Engineer: The target is thioredoxin from Protaetiibacter sp. SSC-01: MRGGRVSLRNVGEADFDEVVLASPRPVVVDFWAEWCPPCRAMNPVLEAIAADHADRIDIVKVDVDANPELAVRYNALALPVMLVFEGGEQVRRVLGAKPRHALEADLAAYLA

The starting antibody Fv is: VH: QVQLQQSGPELEKPGASVKISCKASGYTFKHYLVNWVKQSHGKSLEWIGLILPSAGVTSYNQKFRGKATLTVDKSSSTAYMDLLSLTSEDSAVYFCARSDMLHLSMEYWGSGTPVTVSS VL: DIELTQSPAIMSASPGEKVTMTCSASSSLEVMHWYQQKSGTSPKRWIYDTSKLASGVPGRFSGSGSGNSYSLTISSVEAEDDATYYCQQDDKQPYTFGSGTKVEIK

How does it sit?

Analyst: Every structure and binding outcome here is a prediction from a modelled interface, not a measurement. Numbering runs sequentially along each chain. The heavy chain covers target W35, the helix at P68 to V72, and the loop at L77 to L79. The light chain surrounds target N75 with hydrogen bonds and reaches strand residues R93 and L95.

Engineer: What does heavy-chain L52Y do in CDR-H2?

Analyst: It ranks about the same, so the starting design remains the baseline. Leucine grazes target P68, while tyrosine rests against it and hydrogen-bonds to target D65. That bond may only repay the cost of displacing water.

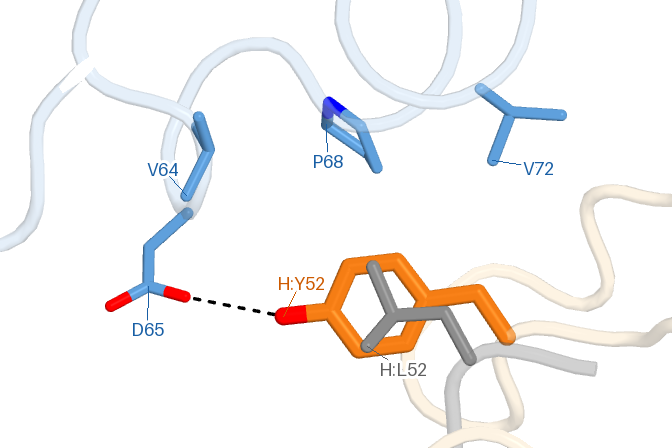
Heavy-chain L52Y is shown near target D65 and P68, with the old side chain gray, the new one orange and target residues blue. In every panel, a dashed line is a polar contact in that particular model; the text counts only contacts that most of the models share.

Engineer: And heavy-chain H31Y + light-chain Y95S?

Analyst: The calculation strongly disfavors this mutant. Histidine in CDR-H1 packs and hydrogen-bonds with target W35, as tyrosine in CDR-L3 does with target N75. Neither replacement holds a steady contact, and light-chain D91 loses its bonds to target N75 and R93. Either edit could be responsible.

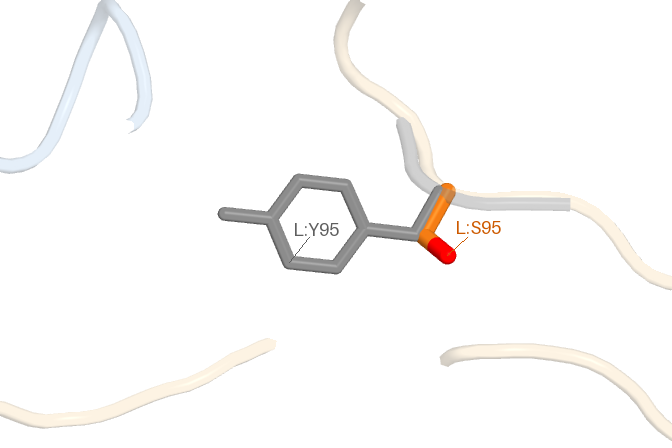
Light-chain Y95S is shown with the old binder overlaid on the new pose and no target residue close enough to draw.

Engineer: What about light-chain D91E, in CDR-L3?

Analyst: Predicted binding is essentially unchanged, and the baseline stays. Glutamate keeps the backbone hydrogen bond to target N75 and the salt bridge to R93. Its extra length adds packing against that arginine without evident benefit.

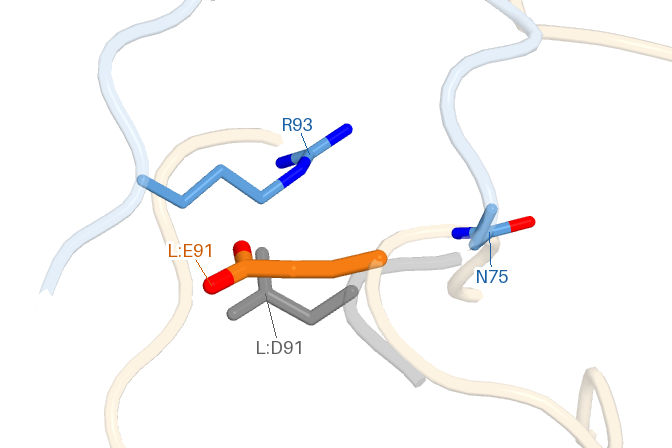
Light-chain D91E appears beside target N75 and R93.

Engineer: How does heavy-chain L33A + L50K fare?

Analyst: It ranks far worse. Both leucines, in CDR-H1 and CDR-H2, lie against target L77, and the mutant cannot be placed reliably. Shrinking one and charging the other plausibly spoils a hydrophobic patch.

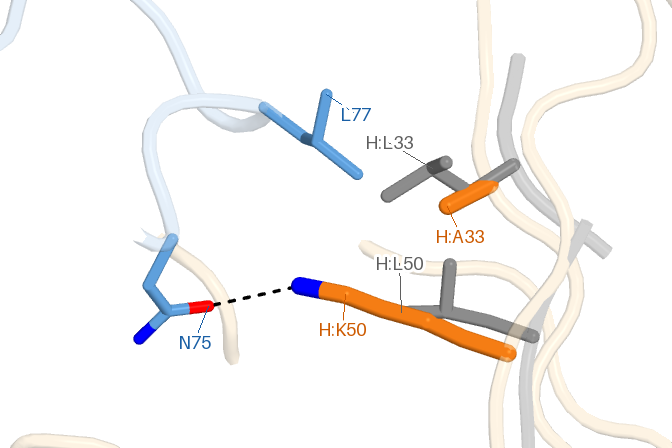
Heavy-chain L33A + L50K is drawn with target N75 and L77.

Engineer: And light-chain D91S + Y95G?

Analyst: The modelled interaction gets much weaker. Serine keeps the backbone bond to target N75, while the salt bridge with target R93 passes to light-chain E30. Glycine loses tyrosine's packing and hydrogen bond to N75 and may loosen the loop, though the edits' effects cannot be separated.

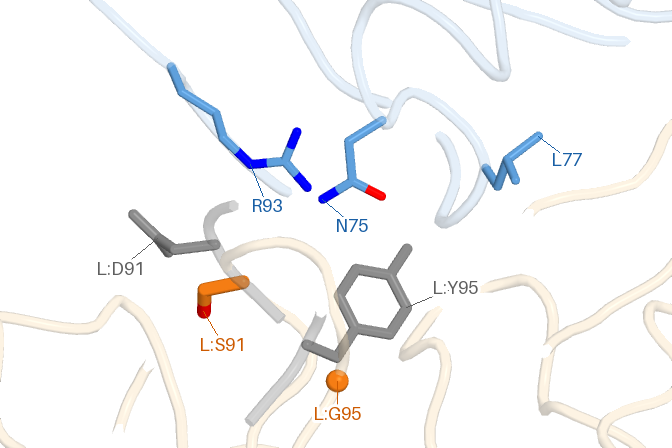
Light-chain D91S + Y95G is shown with target N75, L77 and R93.

Engineer: What happens with light-chain E30N, in CDR-L1?

Analyst: It is predicted to strengthen binding and becomes the baseline. Glutamate only brushes target R92, R93 and L95, whereas asparagine settles against L95. Heavy-chain L102 also gains packing on target W35. A shorter, neutral side chain may fit this strand better, even though light-chain D91 loses its salt bridge.

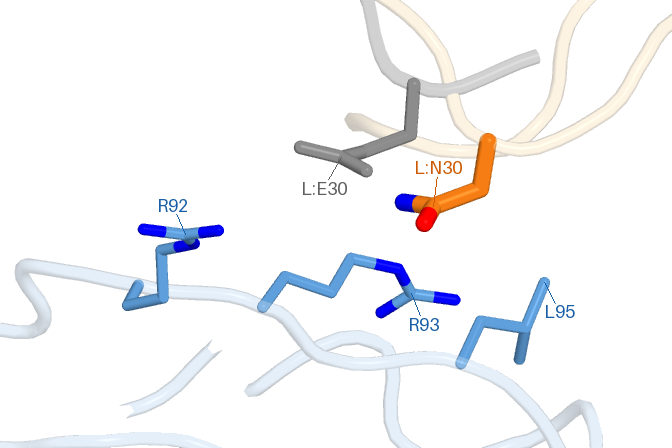
Light-chain E30N appears near target R92, R93 and L95.

Engineer: What does light-chain D91F do on that baseline?

Analyst: It is heavily disfavored by the calculation. Phenylalanine keeps the backbone bond to target N75 and adds packing on R93, while heavy-chain L102 loses contact with target C36. These changes do not readily explain so large a drop.

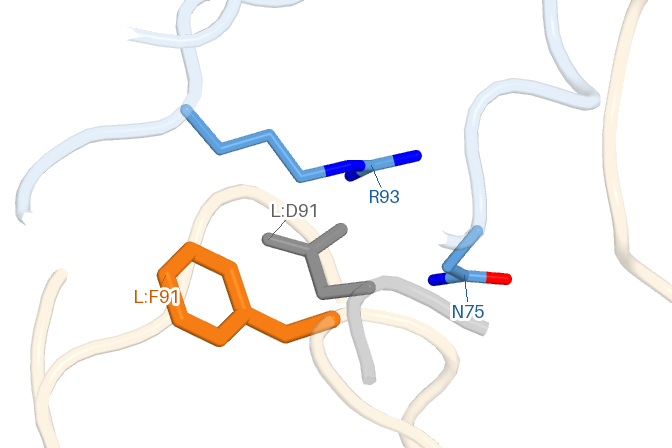
Light-chain D91F is drawn beside target N75 and R93.

Engineer: And light-chain Q93H, also in CDR-L3?

Analyst: This mutant ranks worse. Glutamine packs and hydrogen-bonds with target N75, but histidine finds no steady partner. Heavy-chain M101 gains contacts with target V64, L77 and L79, apparently too little to replace the flexible amide.

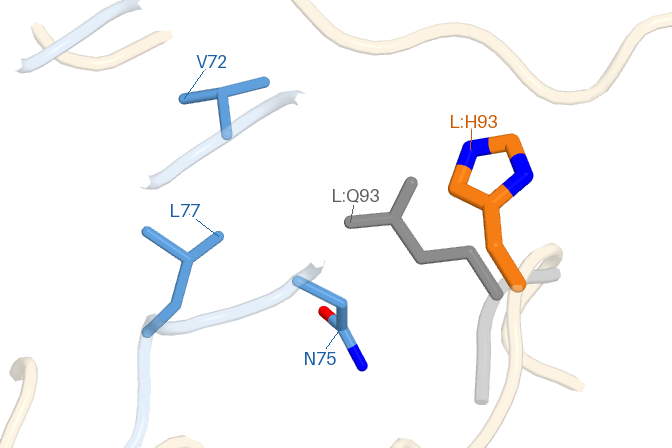
Light-chain Q93H is shown with target V72, N75 and L77.

Engineer: What about heavy-chain F29S + light-chain D91F?

Analyst: The pair is predicted to stabilize the complex, and both edits join the baseline. Light-chain F91 again keeps the bond to target N75 and lies against R93. Heavy-chain position 29 makes no steady target contact before or after, yet heavy-chain H31 and L50 regain their contacts with target W35 and L77, respectively. Since D91F alone ranks far worse, F29S seems to help indirectly, perhaps by repositioning CDR-H1. Its effect without D91F is unknown.

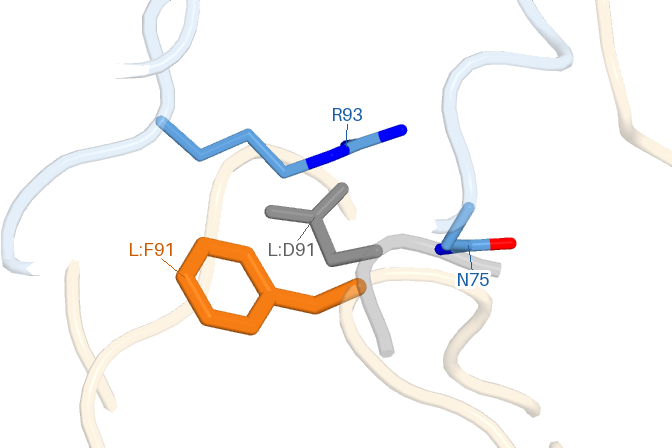
Light-chain D91F, from the paired mutant, appears with target N75 and R93.

Engineer: How does heavy-chain H31I + M101V compare?

Analyst: It is predicted to weaken binding greatly. Isoleucine loses histidine's packing and hydrogen bond with target W35. In CDR-H3, methionine touches W35 and pairs backbones with target L79, whereas valine meets target N75 and L77 in a shifted pose. Together, the original residues probably anchor the tryptophan.

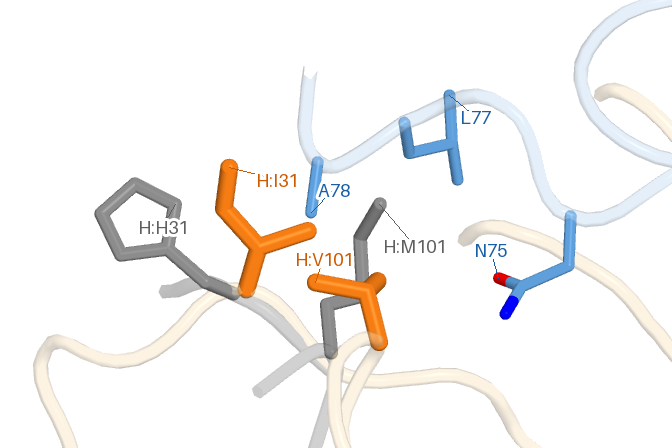
Heavy-chain H31I + M101V is shown near target N75, L77 and A78, with the old binder overlaid on the new pose.

Engineer: And heavy-chain L50S + L52W?

Analyst: The modelled interaction gets weaker. Serine gives up leucine's contact with target L77. Tryptophan reaches target V64, P68 and L77, but light-chain Q93 loses its hold on target V72 and N75. Added bulk nearby apparently does not make up for those losses.

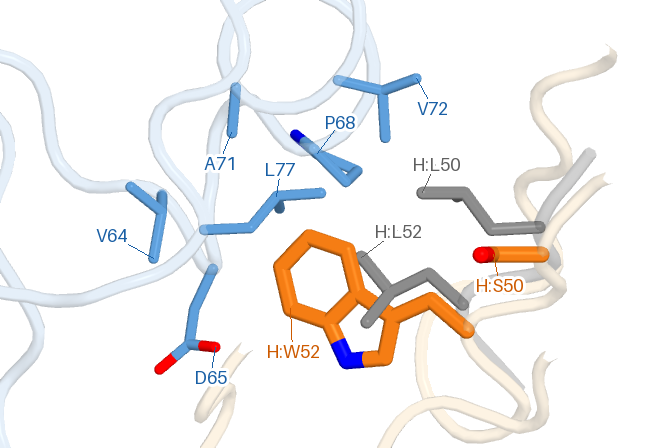
Heavy-chain L50S + L52W is drawn with target residues including V64, P68, V72 and L77.

Engineer: What comes of heavy-chain L104I + light-chain Y95I?

Analyst: The ranking hardly moves, so neither edit is kept. In CDR-H3, isoleucine keeps target A78 and trades L77 for L95. The light-chain isoleucine only skims target N75, losing tyrosine's hydrogen bond. Tyrosine is therefore replaceable in this pairing, perhaps because new packing elsewhere compensates.

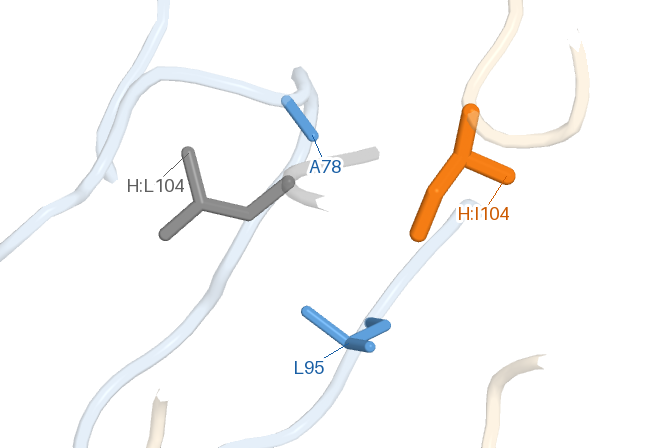
Heavy-chain L104I appears near target A78 and L95, with the old binder overlaid on the new pose.

Engineer: What about heavy-chain L52S?

Analyst: The calculation disfavors it. Leucine's faint contact with target P68 and V72 disappears, as does the bond from light-chain Q93 to the V72 backbone. With tyrosine tolerated earlier, some bulk here seems useful.

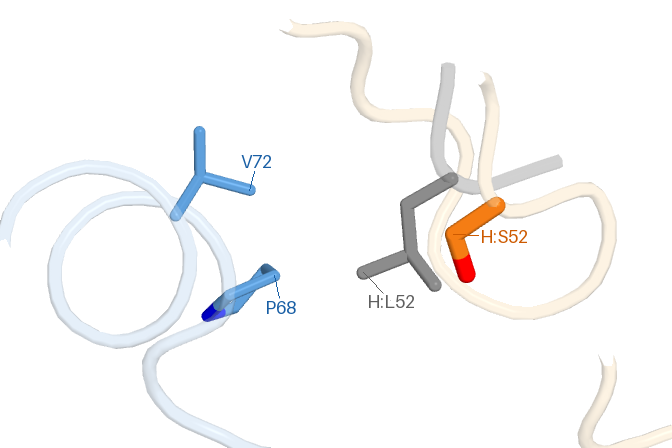
Heavy-chain L52S is shown beside target P68 and V72.

Engineer: And heavy-chain L50T?

Analyst: It is predicted to destabilize the complex severely. Threonine leaves target L77 and only grazes V72. Heavy-chain L104 also loses L77, and hydrogen bonds to target W35 and R93 disappear. The shorter, more polar side chain probably unsettles the wider interface.

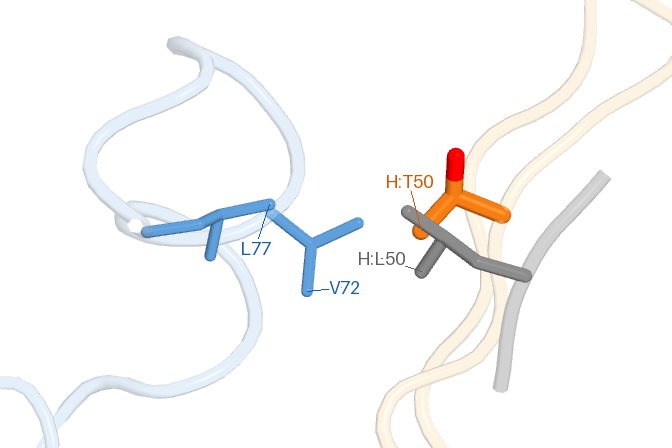
Heavy-chain L50T is drawn with target V72 and L77.

Engineer: How does heavy-chain L102Y + light-chain D90N do?

Analyst: It ranks about level, and the baseline stands. In CDR-H3, tyrosine keeps leucine's packing on target W35 and C36 and adds a bond to the W35 backbone. In CDR-L3, asparagine preserves the backbone bond to target N75. Heavy-chain L50 loses contact with target L77, possibly offsetting any gain.

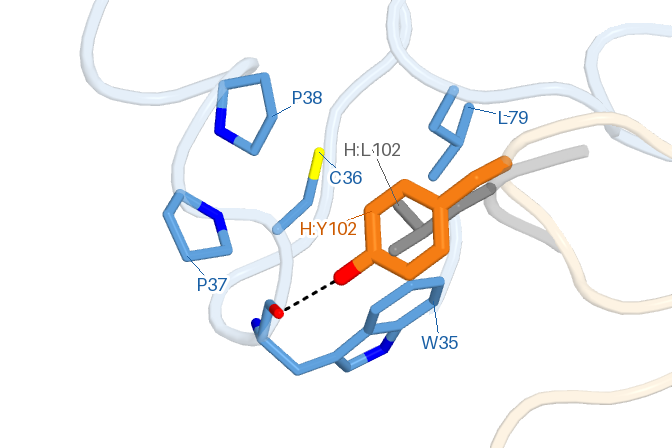
Heavy-chain L102Y appears among target W35, C36, P37, P38 and L79.

Engineer: And light-chain V31A + F91L?

Analyst: Predicted binding weakens. Leucine keeps phenylalanine's contacts, but alanine in CDR-L1 loses valine's packing on target L95. Neighbouring light-chain N30 also lets go of target R93 and L95. That points toward V31A, although no mutant isolates it.

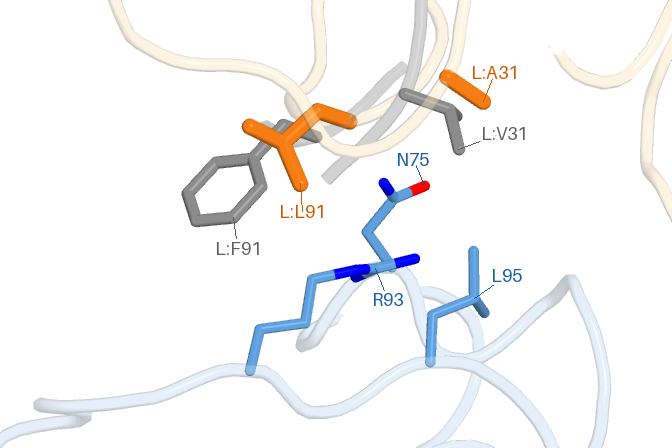
Light-chain V31A + F91L is shown with target N75, R93 and L95.

Engineer: Which design ranks best overall?

Analyst: The one carrying heavy-chain F29S + light-chain E30N + light-chain D91F, which ranks far better than the start and has a confidently predicted interface. Its sequence is: VH: QVQLQQSGPELEKPGASVKISCKASGYTSKHYLVNWVKQSHGKSLEWIGLILPSAGVTSYNQKFRGKATLTVDKSSSTAYMDLLSLTSEDSAVYFCARSDMLHLSMEYWGSGTPVTVSS VL: DIELTQSPAIMSASPGEKVTMTCSASSSLNVMHWYQQKSGTSPKRWIYDTSKLASGVPGRFSGSGSGNSYSLTISSVEAEDDATYYCQQDFKQPYTFGSGTKVEIK

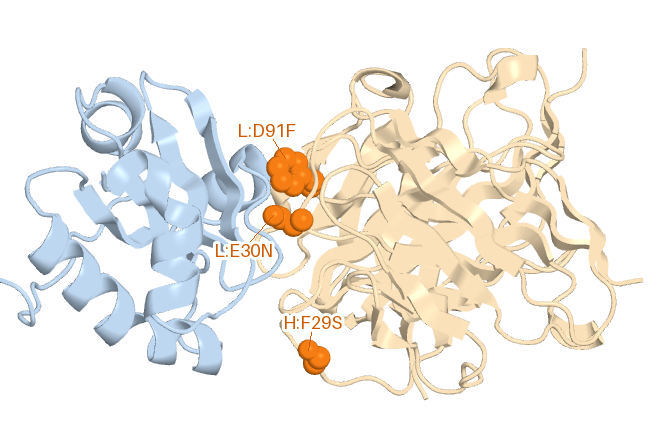
The whole final complex shows the target in pale blue and the binder in pale orange, with side chains that differ from the start as orange spheres.

Engineer: What does this target want from a binder?

Analyst: The predictions favor hydrophobic cover of target L77 by heavy-chain L33, L50 and L104, with heavy-chain H31, M101 and L102 around target W35. Along the helix, they favor keeping heavy-chain A55 and V57, with some bulk at position 52.

On the light chain, they favor hydrogen bonds to target N75 from Q93 and the backbones of positions 90 and 91, supported by a sizeable residue at 95. Neutral light-chain N30 and nonpolar V31 suit the target strand, where a salt bridge appears dispensable. Light-chain F91 is favored only alongside heavy-chain S29.

They disfavor small polar residues at heavy-chain 50 or 52, histidine at light-chain 93, and paired edits that strip contacts from target W35 or L95. An added hydrogen bond does not by itself ensure stronger predicted binding.